# Designing a nanobody against an MD-2-related protein

The target is the MD-2-related lipid-recognition domain-containing protein of Arctia plantaginis.

Target sequence: MLRLVLLLAVFSLVKAQTTNVEQCVIHQGALPVNTYVEGCLNPPCFVEPGGDAVLHLIFNAPHLITSMETLVTVEVPGLGVLQFPLEEYAVTCNFLTNSYCPILPGEVLQYSLRLNIPAIISSITVMIEFYVVDEHKNTVMCLRVPVTVP

Starting nanobody, numbered sequentially along the chain: QVQLVETGGGLVQTGGSLRLSCKASGRTSWIYAIGWFRQAPGKERDFVAKINWQGGDTTYADSVKGRFTISRDNASNMVYLLMNNLKPEDTAVYYCAAIDFLDVLLTGNEPFDYWGQGTQVTVSS

Predicted starting complex, target first:
């Protein structure tokens, strides 16, 4: 009885932190198993100018993957769609926390990224599609989330 | 940020061809697009062609469509303007220019933020 109560209490204390993100509409791809943007449960997610956006993902590898690229599409009301340059942060394999490339089919991947937001970016609300493609440009996962930089 | 250097200008006869090159350096991952402009003596600077850094979409001025081709080499950060069937009215200083991604994001416009020094193209009759 006490061990069962402790197991239930442990499961209650280990709550998955989850950001309420949307299915992508610009790009195709399955949602991650879990998405957590630090400090954000219900979007829009707020990030200060010059501050860090910190993202944690759990997603499945649908097939053998030798490399992956992380891409960010920014949808700006009244302007359209832009691709945000991630530079070295686009190399998805370097930000896996539980594995390394090449990735076997059916692996469950844990991914973490800390991205500094340039201080010149402020007073903007955008819809973000954050997605990962494999070496053949097939989408591995995609999530959609509104972000505000005050 | 971004520095642009043009090469390939010169003297060519009517009907001839030249290829201009634009080398981009510095924070080149933040380039949104590169374009070519030209300015004849006593005239305003005119748009010639533009290529988007992402996706490679191209735009041409009507006066050069079918004669000029803009292209890029991602590996070398080079943009080329191949000019065929050149005419005396193509005589100008040709400028390479770049649009900054952050200006597009923040202003909603496509301003050309960075400019090269220019290269002279002279088309003789």
């Amino acid at each position: 009885m006490l061990r069962l109560v402790l197991l239930l209490a442990v499961f209650s204390l280990v709550k998955a932190q989850t950001t309420n993100v949307e299915q992508c509409v610009i790009h195709q791809g399955a949602l991650p198993v879990n998405t957590y943007v630090e400090g954000c449960l219900n979007p829009p997610c707020f990030v200060e100018p010059g501050g860090d956006a910190v993202l944690h993902l759990i997603f499945n590898a649908p097939h053998l993957i030798t490399s992956m690229e992380t891409l960010v599409t920014v949808e700006v009301p009244g302007l359209g769609v832009l691709q945000f340059p991630l530079e070295e942060y686009a190399v998805t394999c370097n930000f896996l926390t539980n594995s390394y490339c090449p990735i076997l089919p059916g692996e469950v991947l844990q991914y973490s990224l800390r991205l500094n937001i340039p201080a010149i970016i402020s007073s903007i609300t955008v819809m973000i599609e954050f997605y990962v493609v494999d070496e053949h440009k097939n989408t591995v996962m995609c999530l959609r989330v509104p972000v505000t930089v005050p | 940020q971004v520095q642009l250097v043009e090469t390939g200008g010169g003297l060519v006869q009517t009907g001839g061809s030249l290829r201009l090159s634009c080398k981009a350096s510095g924070r080149t991952s933040w380039i949104y697009a590169i374009g070519w402009f030209r300015q004849a003596p006593g005239k305003e600077r005119d748009f010639v062609a533009k290529i988007n850094w992402q996706g490679g979409d191209t735009t041409y001025a009507d006066s050069v469509k079918g004669r000029f081709t803009i292209s890029r080499d991602n590996a070398s950060n080079m943009v080329y303007l191949l000019m065929n069937n050149l005419k005396p009215e193509d005589t100008a200083v040709y400028y390479c220019a770049a649009i900054d991604f952050l200006d597009v994001l923040l202003t909603g416009n496509e301003p050309f933020d960075y400019w090269g020094q220019g290269t002279q193209v002279t088309v003789s009759s």

Every structure and binding outcome described here is a computational prediction, not a measurement.

## Position 29 and the nonpolar face

Step 1 makes the swap S29F in the binder's CDR1, where serine rests against target E87 and hydrogen-bonds to it. Relative to the starting design, our first baseline, the predicted binding outlook is strongly negative. The variant has no reliable bound structure, which suggests that a bulky ring does not fit beside this target loop.

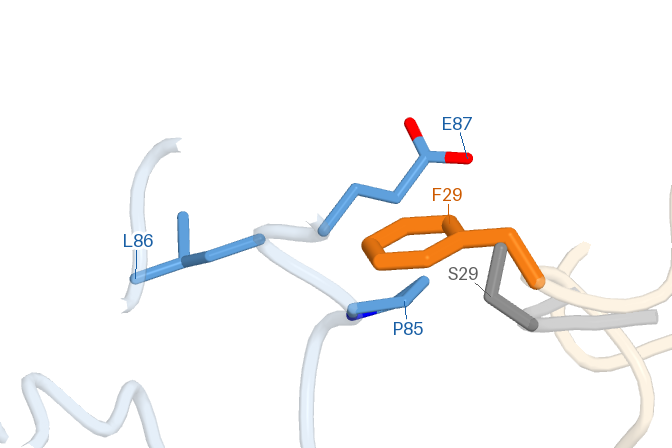
S29F laid onto the baseline pose near target P85, L86 and E87, with the old side chain gray, the new one orange and target residues blue. Only one of the repeated predictions is pictured each time, with dashes for its possible hydrogen bonds; the description keeps to bonds found in a majority of the models.

Step 2 tries L105R in CDR3, replacing a leucine that lies against target L82, I121 and I124. The computed strength of binding shrinks sharply, and the model cannot place the binder with confidence. Arginine probably pays heavily for bringing a charge among hydrocarbon side chains that cannot replace the water around it.

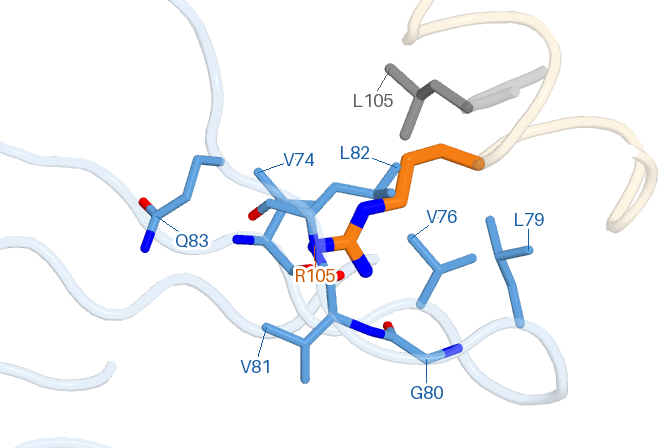
L105R laid onto the baseline pose near target V74, V76, L79 and L82.

Step 3 combines S29L with Q54L. The serine bonds to target E87, while the CDR2 glutamine touches target Q83 and hydrogen-bonds to its backbone. For the binder carrying both, the predicted association is strongly disfavored relative to the baseline. No dependable pose emerges. Leucine's side chain can make neither bond and may crowd position 29, but the two effects cannot be separated.

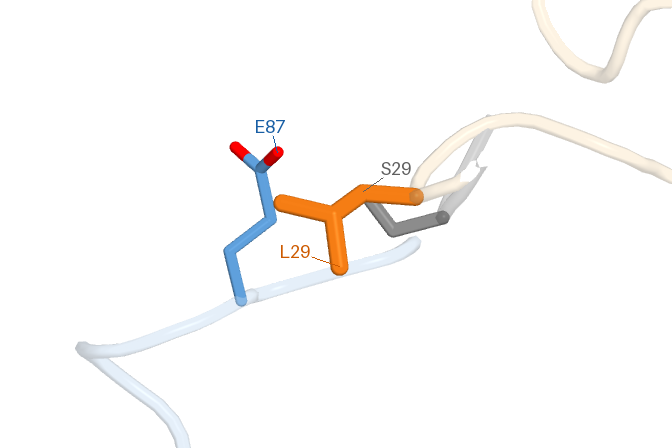
S29L laid onto the baseline pose beside target E87.

## CDR1 and the strand through L82

Step 4 pairs Y32F with Q54R. The CDR1 tyrosine leans on target L82, and the glutamine holds the backbone of target Q83. In the model, the pair probably impairs binding severely. F32 still meets L82, and R54 touches target Q83 and P85 but lacks the backbone bond. That loss could matter, as could the missing tyrosine hydroxyl.

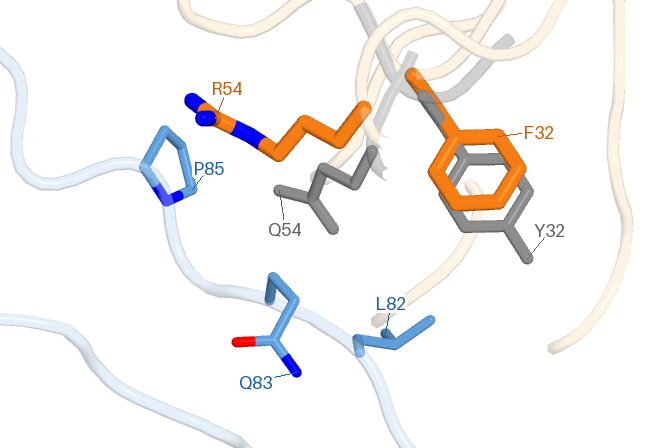
Q54R and Y32F with target L82, Q83 and P85.

Step 5 makes S29T and Y32D, changing the binder's contacts with target E87 and L82 respectively. Predicted affinity stays about the same, so the baseline stands. T29 only grazes target P85 and E87, while D32 keeps the L82 contact and hydrogen-bonds to the backbone of target Q83. Binder G55 also gains a backbone bond to target K137, and binder L105 leaves L82. Gains and losses seem to cancel, and the serine's bond to E87 appears dispensable.

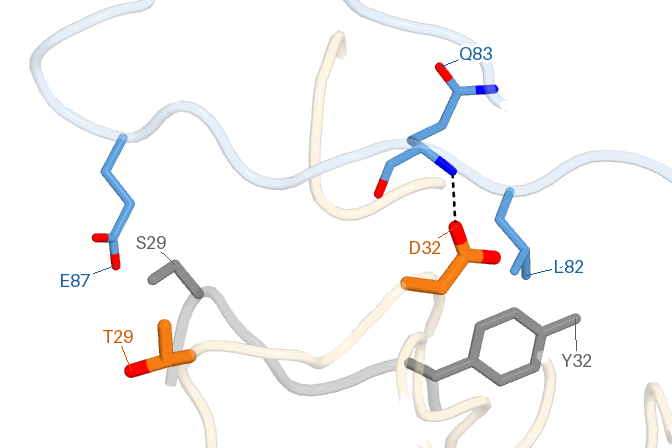
Y32D and S29T with target L82, Q83 and E87.

Step 6 joins R27G, at a CDR1 position with no steady target contact, to L105R, at the leucine among target L82, I121 and I124. The predicted binding outlook is very poor, and the binder's placement is uncertain. L105R alone behaves the same way, so it is sufficient to explain the result, and R27G offers no evident rescue.

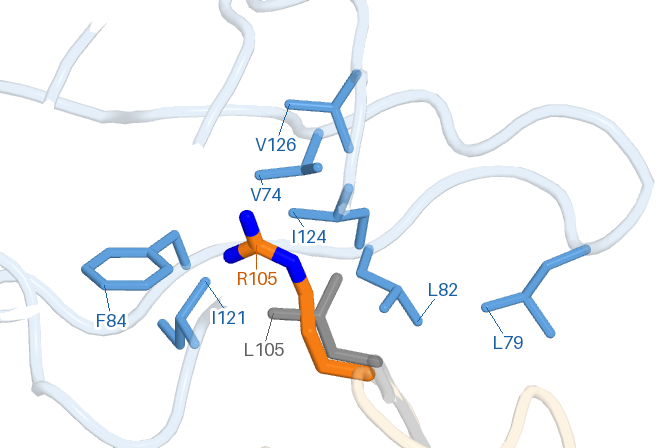
L105R laid onto the baseline pose near target L82, F84, I121 and I124.

Step 7 tries W30Y with Y32E. The CDR1 tryptophan covers target F84, P85 and P118, and the tyrosine touches target L82. For this variant, the modelled strength of binding falls steeply. Y30 keeps the tryptophan's partners, and E32 touches L82 and bonds to the backbone of target Q83. Binder S29 loses target E87 and binder Q54 no longer lies against Q83, although CDR3 gains nonpolar contacts. The smaller ring or the longer acid may fit less well, but the contacts do not clearly explain so large a drop.

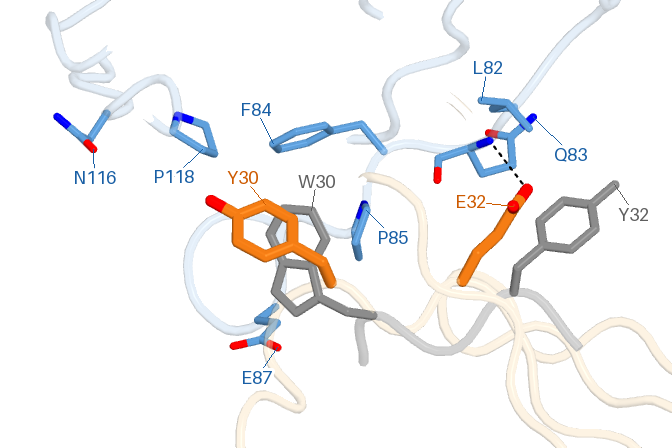
W30Y and Y32E with target L82, Q83, F84, P85 and P118.

## CDR3 and the surface from L79 to I124

Step 8 makes L106A, shortening a CDR3 side chain that touches target I120. For the binder carrying it, the predicted association is favored over the baseline, and the swap is carried forward. Alanine still reaches I120. Binder W30, L102 and L105 gain target E87, P118 and V76 respectively, while binder V104 and L105 leave target L82 and L105 also leaves target I124. A methyl group seems to be enough here, and removing bulk may let the loop settle more comfortably.

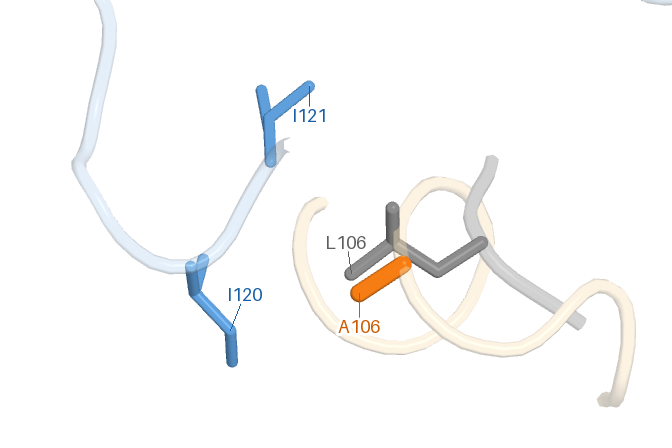
L106A beside target I120 and I121.

Step 9 introduces S29D and V104D. The serine bonds to target E87, and the CDR3 valine now touches target L79. According to the prediction, the pair probably impairs binding greatly. No trustworthy complex forms. One carboxylate would face the like charge of E87 and the other a greasy leucine, so either could be responsible.

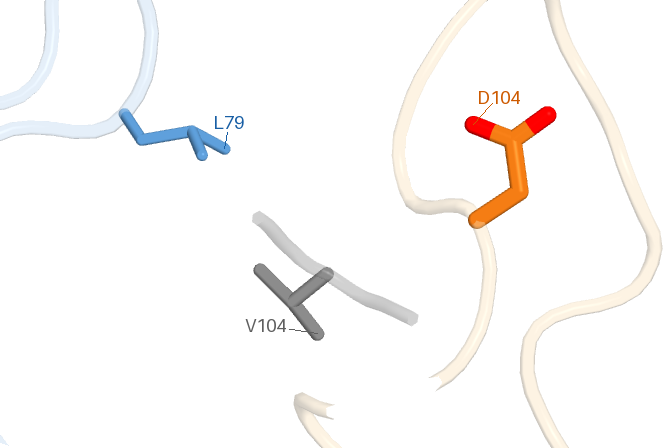
V104D laid onto the baseline pose beside target L79.

Step 10 combines S29A with F101I. The serine bonds to target E87, and the CDR3 phenylalanine spans target L82, Q83, F84 and P85. Predicted affinity goes up, and both swaps enter the baseline. A29 just brushes P85, and I101 keeps L82 and P85. Binder V104 moves from target L79 to L82, binder E110 takes up L79, and binder L105 leaves target V76. Smaller side chains may permit a better overall fit, though neither swap can be credited alone.

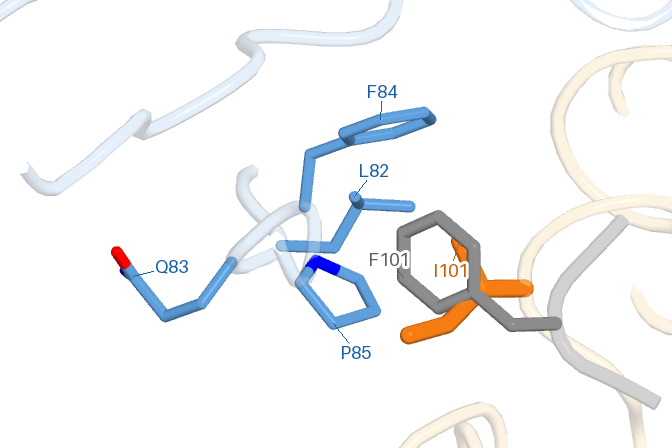
F101I with target L82, Q83, F84 and P85.

Step 11 makes D103Y and L105F in CDR3. The aspartate scarcely reaches target I120, and the leucine now sits against target F84 and I121. The computed binding outlook is strongly negative. Y103 settles on I120, and F105 adds target V74, V76 and L82, while binder V104 loses L82. The added contacts do not explain the outcome. One or both rings may strain the loop, and touching more of the target evidently need not mean fitting it better.

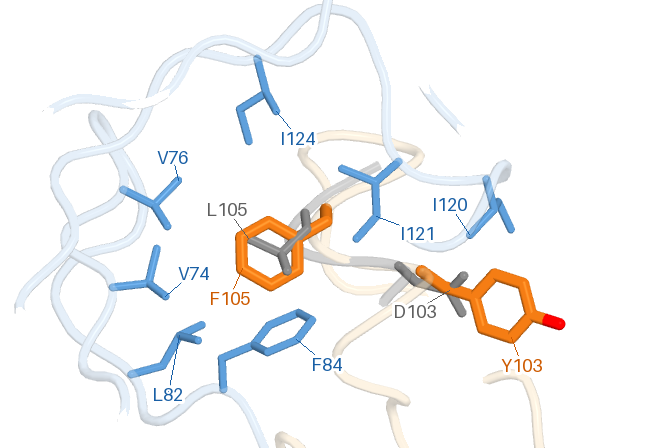
L105F and D103Y with target V74, V76, L82, F84, I120 and I121.

Step 12 pairs I101G with G108L, again in CDR3. The isoleucine contacts target L82 and P85, while the glycine hardly meets target L79. The predicted strength of binding grows, and this variant becomes the baseline. G101 only skims L82, but L108 reaches target I124. Binder Y32 now lies on target G80 and hydrogen-bonds to its backbone, and binder A29 closes on P85. Binder Q54 gives up its backbone bond, and binder W30 and L105 lose target E87 and F84 respectively. Space freed at 101 may let CDR1 shift while L108 covers more nonpolar surface, but the swaps are only tested together.

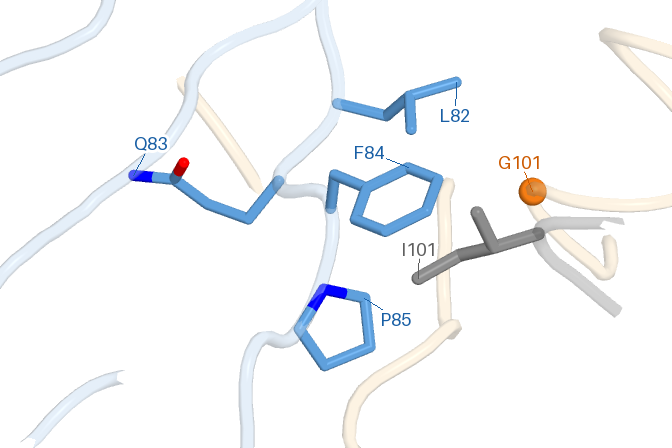
I101G with target L82, Q83, F84 and P85.

## The G80 strand and the P118 loop

Step 13 tries Y32K with L108R. The tyrosine now runs along target G80, V81 and L82, bonded to the G80 backbone, and the leucine touches target I124. For the binder carrying both, the modelled association is heavily disfavored relative to the baseline. The model finds no convincing pose. Both swaps bring positive charge to largely nonpolar sites, a plausible cost that cannot be assigned to just one.

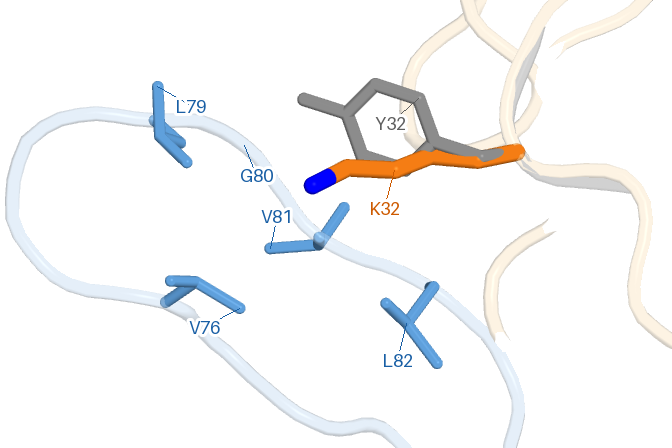
Y32K laid onto the baseline pose near target L79, G80, V81 and L82.

Step 14 makes L102F, at a CDR3 leucine nestled against target P118, I120 and I121. In the model, it probably makes little difference to binding, and leucine is retained. F102 keeps P118 and I120 but misses I121, while binder L105 regains target F84. This site seems to accept either hydrophobic shape without rewarding the larger one.

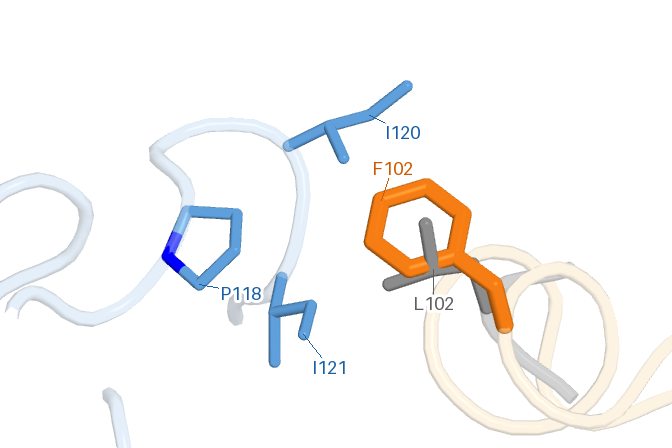
L102F against target P118, I120 and I121.

Step 15 makes Y32L, replacing the tyrosine that bonds to target G80 and covers target V81 and L82. Predicted affinity goes down sharply. L32 touches target L79 and L82 but loses G80 and V81, and binder E110 comes away from L79. In this pose, hydrophobicity alone seems unable to replace tyrosine's reach and hydrogen bond. The aspartate tolerated in step 5 also bonds to the target backbone, though the glutamate in step 7 shows that such a bond is no guarantee.

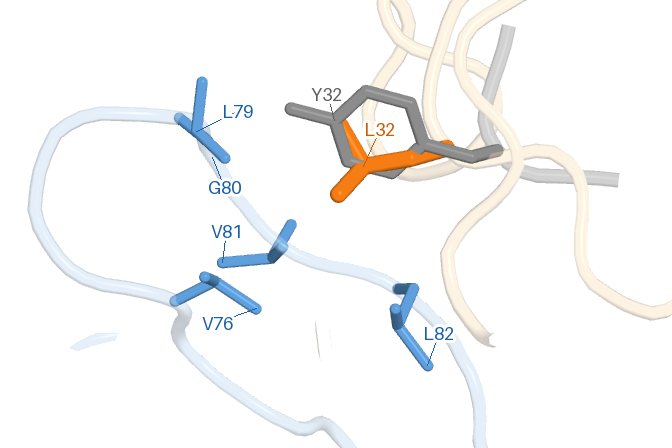
Y32L with target V76, L79, G80, V81 and L82.

## What the target wants from a binder

The best design is the baseline from step 12, which differs from the start by S29A, F101G, L106A and G108L. It is predicted to bind far better than the starting nanobody, with a confidently modelled interface.

Final sequence: QVQLVETGGGLVQTGGSLRLSCKASGRTAWIYAIGWFRQAPGKERDFVAKINWQGGDTTYADSVKGRFTISRDNASNMVYLLMNNLKPEDTAVYYCAAIDGLDVLATLNEPFDYWGQGTQVTVSS

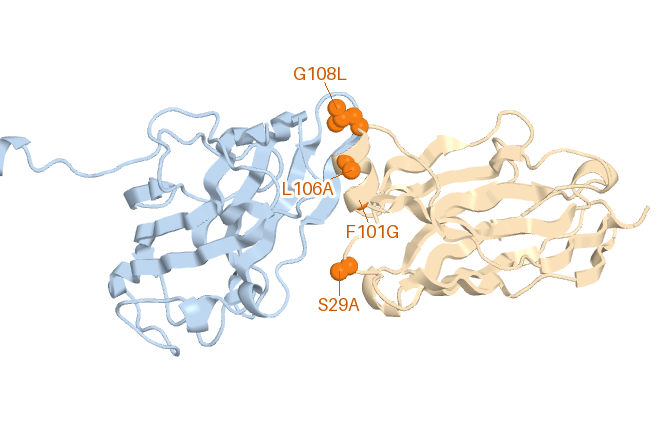
The final complex, with the target pale blue, the binder pale orange and the side chains that differ from the start as orange spheres.

The predictions favor a binder that covers the nonpolar surface around target L82 and the neighboring I120, I121 and I124. In CDR1, they favor keeping W30 over target L82, F84 and P85, and Y32 along the strand with its bond to the target G80 backbone. Binder Q54 lies along target V81 to Q83, though its individual contribution is unresolved.

In CDR3, the favored contacts come from medium-sized aliphatic side chains: L102 on target P118, I120 and I121, V104 on L82, L105 on L82 and I121, and L108 on I124. Binder E110 adds a contact with target L79. Small residues suit binder positions 29 and 106, and glycine at 101 is favored in combination with L108.

The predictions argue most directly against a bulky ring at binder position 29, arginine at 105 and leucine in place of Y32. Paired swaps also caution against charge at 104 or 108 and against adding rings at 103 and 105 together. Overall, they favor a close nonpolar fit and a well-placed bond to the target backbone over extra bulk.